The target is the Addiction module HigA family antidote from Betaproteobacteria, and the binder is a nanobody; residues are numbered sequentially along each chain.

Target sequence: MGMHNPPHPGQLIQHEVIVPLGLSLEQAADKFQVDVQYLGAVLAGQVELSTELAKGLEDAGVSTARAWLAMQSAFDRSRAV

Starting nanobody sequence: QVQLQESGGGLVQPGGSLRLSCAASGSSLITYSVGWYRQDPGKGRELVALILPDDKTIYAGSVKGRFTISRDNAKNTVYLEMSSLKPEDTAVYYCNANRKIAAAVYLSFWGQGTQVTVSS

The predicted pose of the binder on its target:
Amino acid sequence: MGMHNPPHPGQLIQHEVIVPLGLSLEQAADKFQVDVQYLGAVLAGQVELSTELAKGLEDAGVSTARAWLAMQSAFDRSRAV
Amino acid sequence: QVQLQESGGGLVQPGGSLRLSCAASGSSLITYSVGWYRQDPGKGRELVALILPDDKTIYAGSVKGRFTISRDNAKNTVYLEMSSLKPEDTAVYYCNANRKIAAAVYLSFWGQGTQVTVSS
């Protein structure tokens, strides 16, 4: 998406996925099959969304891995300027 | 059951280096994810670096390229090697060991923290 000032993908995961599903951090880490501390850091905007997390989201039926990685790339491009 | 003790903090000038150690007793760290976190006064703890049981490492963007996390299983110790230190790195640094024991259930243990101060 060509958003002006795109948010860190972790914000989208928190507000558009985790909150609507009613998941705790621990439940989300289990559902997406990633380390819980890594997930916490992504949600806090401290660490980039990895291919592993993108795959875990896709496998859980949440968009596609390609779409998530594109959001990370858009975020990264917005910081490079 | 895991008891963690941090050491190696101190006062250092900008551009300097420090090595933090997190020594564990009571249980082996080999099956734990071990992380270094830091906390400024009045703020929450933020992840600095994480080493997983398979030795994959993860770094916060703010320290990438300057800090290195490593594990020595024989000594049951995790290290944070910090270089090119900046005043912004000033914080209390905490070690955390975390392990999944069941679906969505984790054991988590924290050390007492060690102060790092970067000042001229």

All structures and binding changes described here are computed, the latter from a structure prediction model's confidence in the interface, and none has been measured in a laboratory.

## Design 1: Tyr106Arg

The starting nanobody serves as the first parent, the reference for each new design until a better one replaces it. Tyr106 lies in CDR3, where its ring rests against Glu26 and Val36 of the target. The mutation exchanges this aromatic side chain for a long, positively charged one.

Benchmarked against the parent, the Tyr106Arg variant is predicted to rank lower for binding. The model does not settle on a reliable placement for Arg106. Arginine could in principle attract Glu26, but it probably cannot replace the aromatic surface that covers Val36. The parent is unchanged.

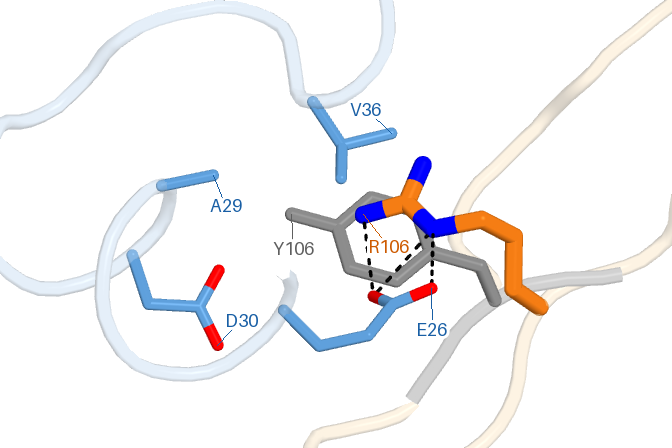
Close-up of Tyr106Arg, with the old side chain in gray, the new one in orange and target residues Glu26, Ala29, Asp30 and Val36 in blue. Throughout, dashed lines are the polar contacts of just the one model drawn; a bond that most other predictions lack is treated as absent in the text.

## Design 2: Ser33Asp + Lys100Gly

Two loops change together. In CDR1, Ser33 hydrogen-bonds to the target's Asp35; in CDR3, Lys100 forms a salt bridge with the target's Asp30. The first mutation introduces a negative charge, and the second removes a positive one along with its whole side chain.

Ser33Asp + Lys100Gly is likely a setback, and the predicted loss is large. Neither new residue has a dependable modelled position. Both changes make the binder more negative opposite acidic target residues, so charge repulsion and the missing salt bridge are plausible causes, though their shares cannot be separated. The parent stays in place.

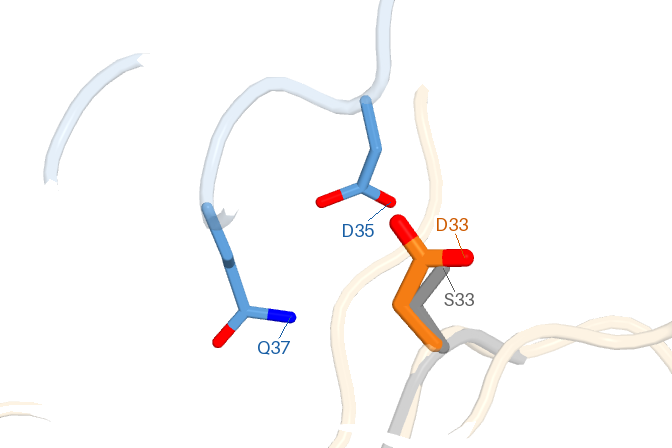
Close-up of Ser33Asp, laid onto the parent's pose, with target residues Asp35 and Gln37.

## Design 3: Leu50Arg + Ala103Met

Leu50, in CDR2, packs against the target's Gln37 and Tyr38. Ala103, in CDR3, sits at the edge of contact with the target's Asp30. One mutation puts a charged side chain in place of a greasy one; the other extends a very small side chain into a long, flexible one.

Applied to the parent, Leu50Arg + Ala103Met is predicted to disfavor binding strongly. The modelled interface is too uncertain to assign contacts to Arg50 or Met103. Burying a charge where leucine packed is a likely problem, but this pair alone cannot show which mutation matters more. Neither is carried forward.

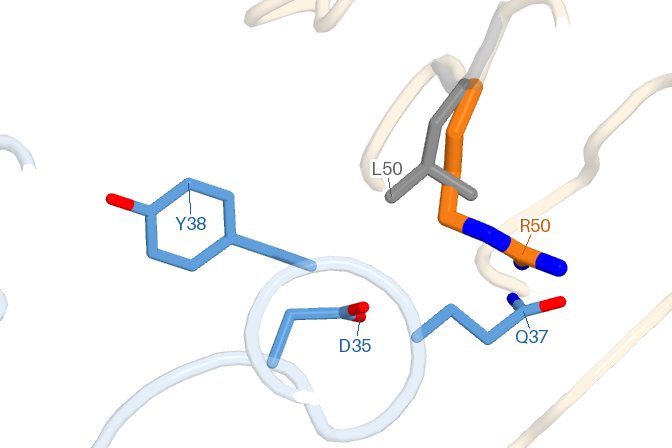
Close-up of Leu50Arg, laid onto the parent's pose, with target residues Asp35, Gln37 and Tyr38.

## Design 4: Tyr59Trp + Ala104Lys

Tyr59, at the end of CDR2, comes only marginally near the target's Val47. Ala104, in CDR3, packs against the target's Glu26 and Gln27. The mutations enlarge one aromatic side chain and replace a compact methyl group with a long, charged chain.

The variant's grip on the target is predicted to be looser than before. No trustworthy contacts emerge for Trp59 or Lys104. Lysine's charge should suit nearby Glu26, so the added bulk at one or both positions is a more plausible difficulty. The parent remains the same.

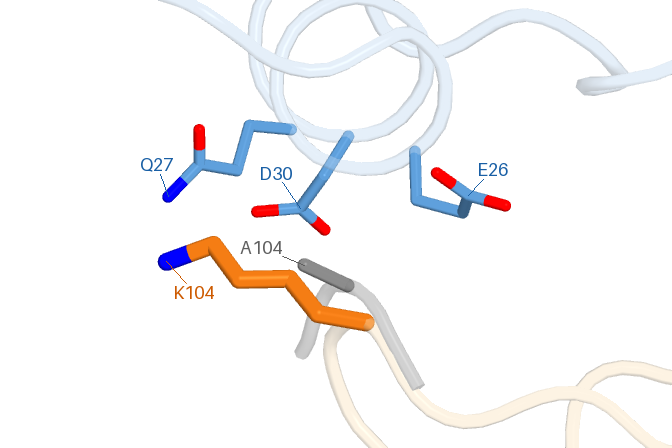
Close-up of Ala104Lys, with target residues Glu26, Gln27 and Asp30.

## Design 5: Leu50Ile + Tyr106Ala

This design returns to two packing positions: Leu50 against the target's Gln37 and Tyr38, and Tyr106 against its Glu26 and Val36. Isoleucine keeps the greasy character of leucine but branches differently, while alanine removes the tyrosine ring altogether.

Following Leu50Ile + Tyr106Ala, the complex with the target is predicted to be much less stable. Neither replacement is placed with confidence. Loss of the large aromatic surface at 106 probably contributes, but the effect of isoleucine is not isolated. Both mutations are dropped.

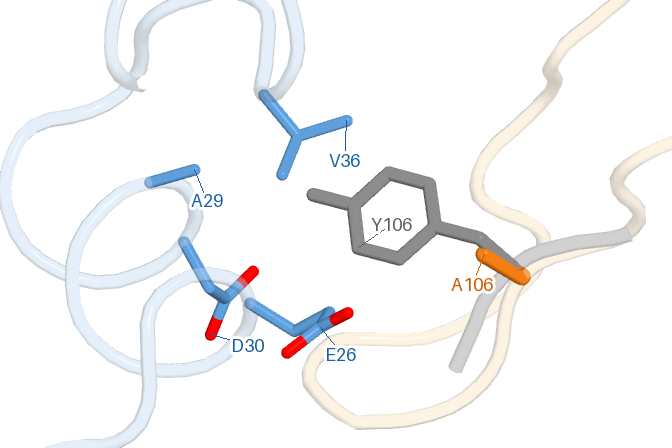
Close-up of Tyr106Ala, laid onto the parent's pose, with target residues Glu26, Ala29, Asp30 and Val36.

## Design 6: Asn98Ser

Asn98, in CDR3, packs against the target's Gln37. Serine is shorter but still polar.

The predicted effect of Asn98Ser on binding is favorable. Ser98 now hydrogen-bonds to Gln37, and the backbone of the binder's Ser33 gains a hydrogen bond to the same target residue. A small polar side chain seems to suit this polar spot better than the bulkier asparagine. Asn98Ser is carried forward, and the design becomes the new parent.

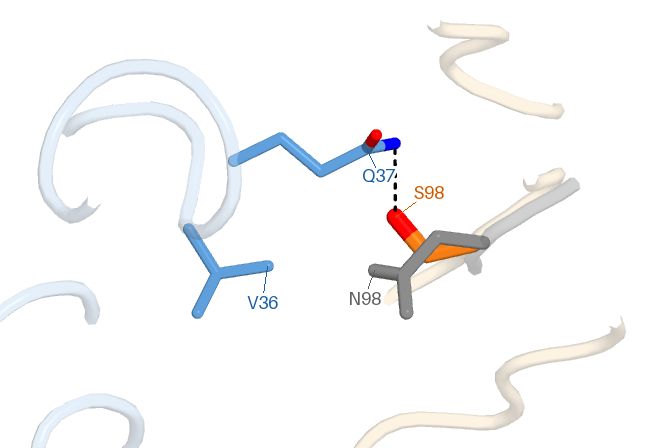
Close-up of Asn98Ser, with target residues Val36 and Gln37.

## Design 7: Ser98Arg + Tyr106Asp

In the current parent, Ser98 hydrogen-bonds to the target's Gln37, and Tyr106 still packs on Glu26 and Val36. The mutations put a large positive side chain at 98 and a short negative one at 106.

Benchmarked against the parent, the Ser98Arg + Tyr106Asp variant is predicted to rank far lower for binding. The model finds no firm position for either residue. Aspartate brings a negative charge toward Glu26 and gives up the aromatic packing, a likely handicap, while the contribution of Arg98 remains unresolved. The parent keeps Ser98 and Tyr106.

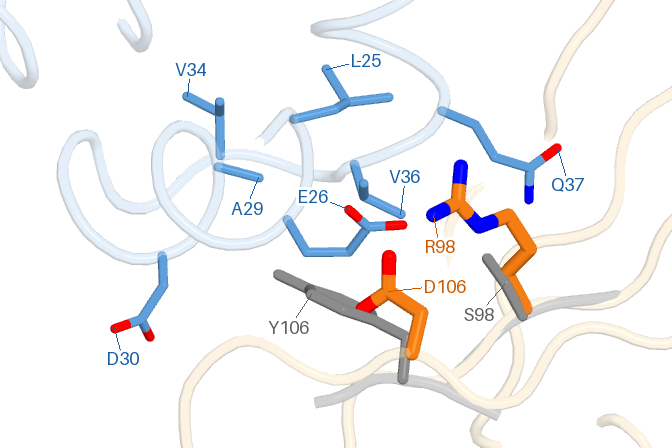
Close-up of Ser98Arg + Tyr106Asp, laid onto the parent's pose, with target residues including Glu26, Asp30, Val36 and Gln37.

## Design 8: Gly35Leu + Tyr106Met

Gly35, in CDR1, makes marginal contact with the target's Gln37. Tyr106 contributes its packing on Glu26 and Val36. Leucine adds a side chain where there was none, and methionine offers a flexible, greasy substitute for the aromatic ring.

Gly35Leu + Tyr106Met is likely a setback, with a large predicted loss. The new side chains have no reliable contacts. Added bulk at 35 may crowd the interface, and methionine lacks tyrosine's ring, but the pair does not separate these effects. The parent is retained.

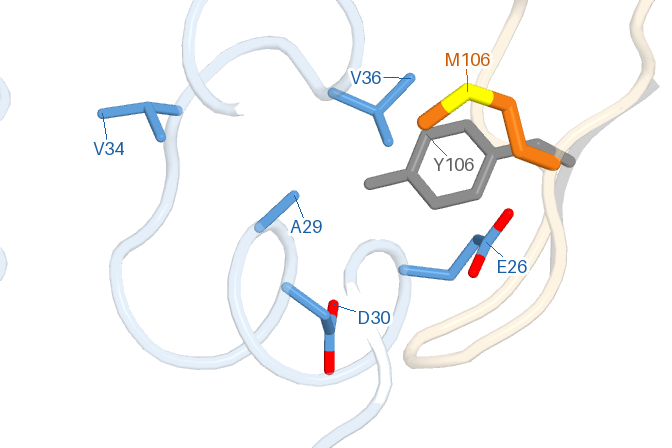
Close-up of Tyr106Met, laid onto the parent's pose, with target residues Glu26, Ala29, Asp30, Val34 and Val36.

## Design 9: Leu50Met

Leu50 is changed alone, from its position against the target's Gln37 and Tyr38. Methionine is also hydrophobic, but longer and more flexible.

Applied to the parent, Leu50Met is predicted to disfavor binding strongly. Met50 is not modelled with enough confidence to list contacts. Since methionine is greasy too, the result suggests that side-chain shape matters here as well as hydrophobicity. Leu50 stays.

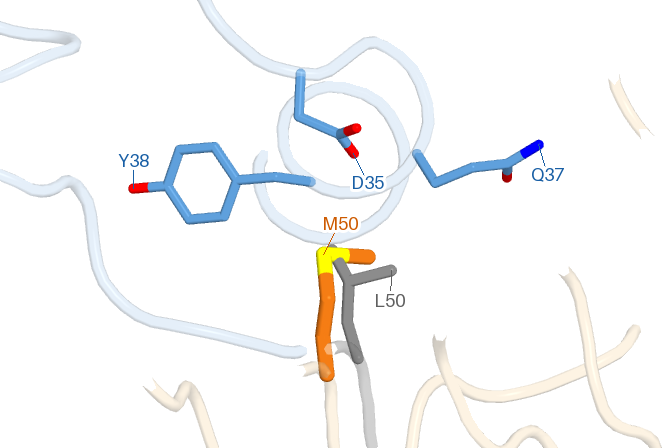
Close-up of Leu50Met, with target residues Asp35, Gln37 and Tyr38.

## Design 10: Leu50Gln

The same leucine, packed on Gln37 and Tyr38 of the target, is now replaced by glutamine, which is polar but uncharged.

The Leu50Gln variant's grip on the target is predicted to be much looser than before. The model again offers no secure placement. A polar amide probably pays a cost for being buried where leucine packed, even with a polar glutamine opposite. The parent is not replaced.

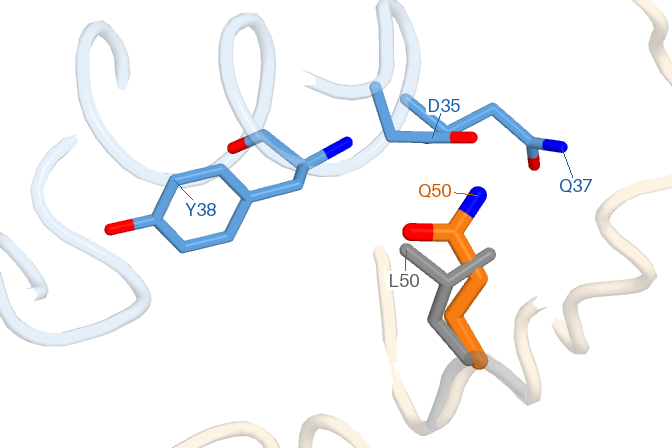
Close-up of Leu50Gln, laid onto the parent's pose, with target residues Asp35, Gln37 and Tyr38.

## Design 11: Asn96Pro

Asn96, near the start of CDR3, hydrogen-bonds to the target's Gln37. Proline cannot offer that polar side chain, and its ring restricts the backbone.

Following Asn96Pro, the complex with the target is predicted to be more stable. Yet Pro96 only grazes Gln37, and the backbone hydrogen bond between the binder's Gly61 and the target's Gln46 disappears. The contacts therefore do not explain the gain; a stiffer loop is one possibility. Asn96Pro joins Asn98Ser in the new parent.

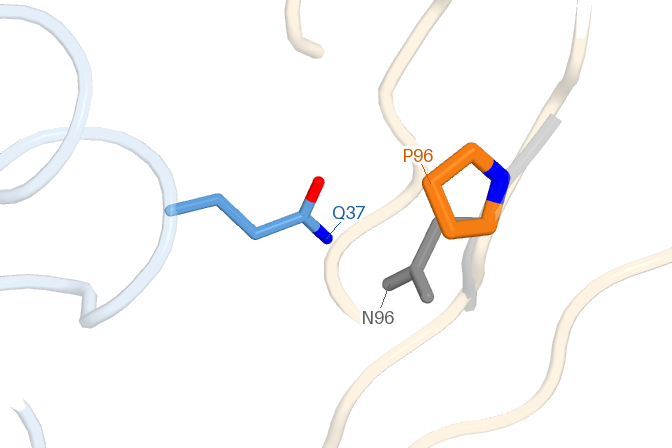
Close-up of Asn96Pro, with target residue Gln37.

## Design 12: Leu50Tyr + Tyr106Val

Leu50 packs on the target's Gln37 and Tyr38, and Tyr106 on its Glu26 and Val36. The mutations place an aromatic ring at 50 and remove the one at 106, leaving a small, branched hydrophobic side chain.

The predicted effect of Leu50Tyr + Tyr106Val on binding is strongly detrimental. Neither residue gains a well-defined contact. Tyrosine may be too large for the space leucine fills, and valine covers less surface than tyrosine, though the two effects remain entangled. Both are discarded.

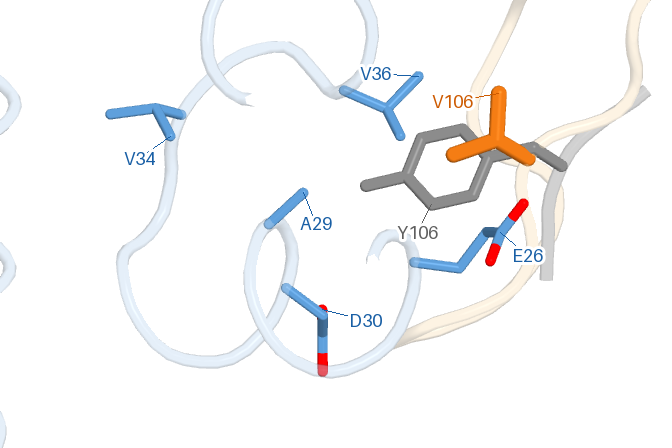
Close-up of Tyr106Val, laid onto the parent's pose, with target residues Glu26, Ala29, Asp30, Val34 and Val36.

## Design 13: Ser33Tyr

Ser33 hydrogen-bonds to the target's Asp35, and its backbone also hydrogen-bonds to Gln37. Tyrosine retains a hydroxyl group but carries it on a large ring.

Benchmarked against the parent, the Ser33Tyr variant is predicted to rank far lower for binding. Its contacts cannot be read with confidence. Size is the likely difficulty, as a hydroxyl group alone does not preserve the result. Ser33 is kept.

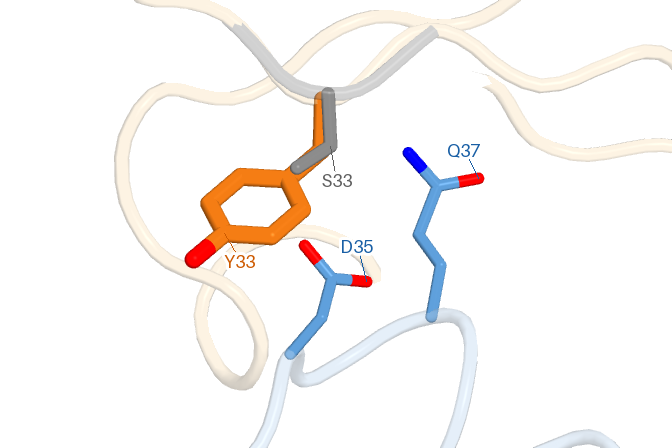
Close-up of Ser33Tyr, laid onto the parent's pose, with target residues Asp35 and Gln37.

## Design 14: Val34Pro + Tyr106Leu

Val34, in CDR1, lies at the margin of contact with the target's Gln37, while Tyr106 packs on Glu26 and Val36. Proline constrains the first loop; leucine keeps hydrophobicity at 106 without the aromatic ring.

Val34Pro + Tyr106Leu is likely a setback, again a large one by prediction. No dependable pose supports either replacement. A disturbed CDR1 backbone and the lost ring are both plausible reasons, and neither can be singled out. The parent stands.

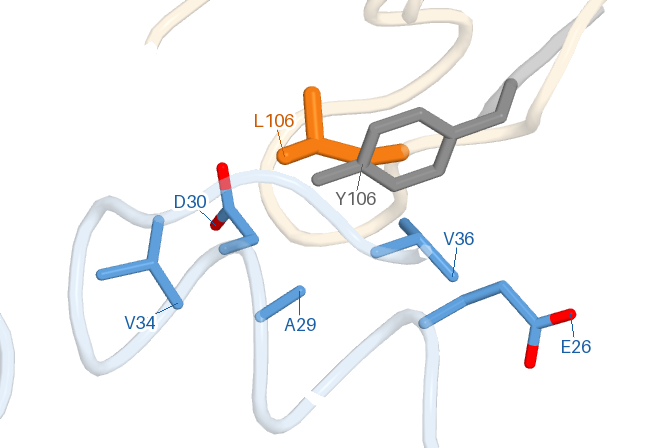
Close-up of Tyr106Leu, with target residues Glu26, Ala29, Asp30, Val34 and Val36.

## Design 15: Leu50Arg

Leu50Arg, earlier paired with Ala103Met, is now made alone on the newer parent. It again replaces the leucine packed on the target's Gln37 and Tyr38.

Applied to the parent, Leu50Arg is predicted to disfavor binding strongly. Arg50 has no confident contacts. Here the loss belongs to this mutation by itself, consistent with a charged side chain being poorly suited to a packed position. Leu50 remains.

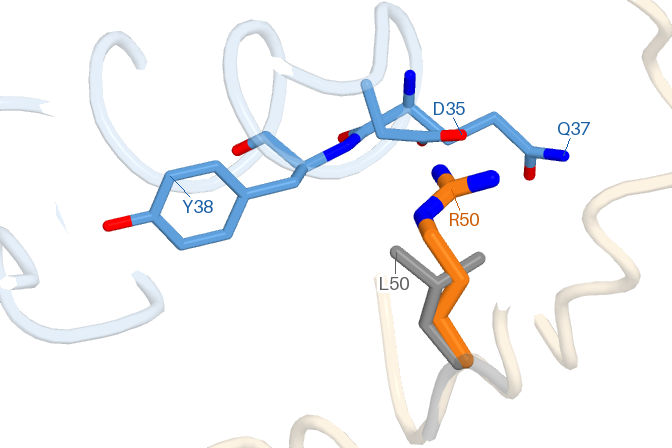
Close-up of Leu50Arg, laid onto the parent's pose, with target residues Asp35, Gln37 and Tyr38.

## Design 16: Tyr59Ile + Val105Arg

Tyr59 has only a marginal contact with the target's Val47, and Val105, in CDR3, has no steady target contact. The mutations replace an aromatic residue with a smaller greasy one and a neutral residue with a positively charged one.

The variant's grip on the target is predicted to be tighter than before. Ile59 still only skims Val47, and Arg105 makes no steady contact. The backbone hydrogen bond between the binder's Gly61 and the target's Gln46 returns, but the direct contacts of the new side chains do not explain the gain, and credit cannot be divided. Both mutations are carried forward.

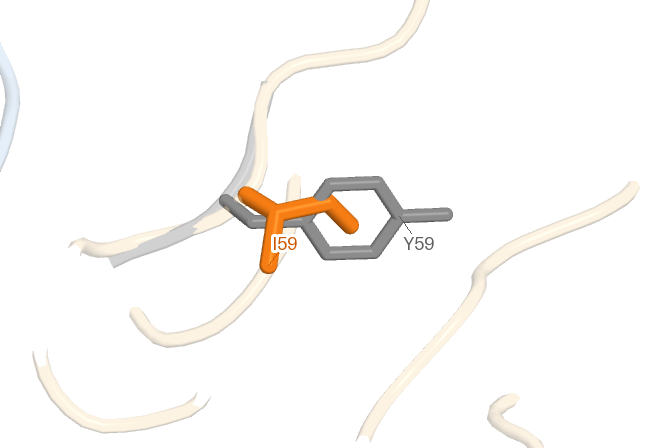
Close-up of Tyr59Ile, with no target residue close enough to be drawn.

## Final design

The last design is the overall best, with a predicted binding rank far above the starting nanobody's. It combines Asn98Ser, Asn96Pro, Tyr59Ile and Val105Arg.

Final nanobody sequence: QVQLQESGGGLVQPGGSLRLSCAASGSSLITYSVGWYRQDPGKGRELVALILPDDKTIIAGSVKGRFTISRDNAKNTVYLEMSSLKPEDTAVYYCPASRKIAAARYLSFWGQGTQVTVSS

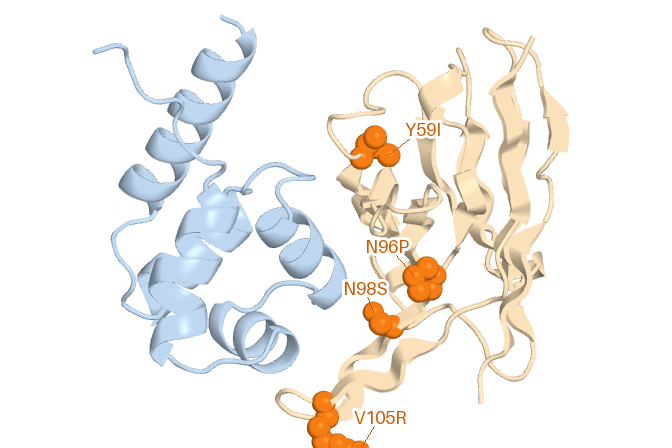
The whole final complex, with the target in pale blue, the binder in pale orange and the side chains that differ from the start shown as orange spheres.

## What this target wants from a binder

The predictions favor a compact, hydrophobic residue at binder position 50, against the target's Gln37 and Tyr38. Leucine is the best choice tried: methionine, glutamine and arginine each cost much when tested alone, while isoleucine and tyrosine appear only in losing pairs.

Position 106 favors tyrosine, whose ring packs on Glu26 and Val36. Arginine alone is worse; alanine, aspartate, methionine, valine and leucine all fall in losing pairs, so their individual costs are uncertain.

Around Gln37 and Asp35, small polar side chains look best. Serine at 98 improves on asparagine, and serine at 33 outperforms tyrosine. Aspartate at 33 and arginine at 98 are doubtful choices, each tested only in combination. Lys100 is worth keeping for its salt bridge with Asp30, although its removal was never tested alone.

Proline at 96 helps for reasons the contacts leave open, as does the pair Ile59 and Arg105. Positions at the rim of the interface can therefore still matter. Above all, the predictions advise against burying charge or polarity at 50, giving up the ring at 106, or crowding Ser33.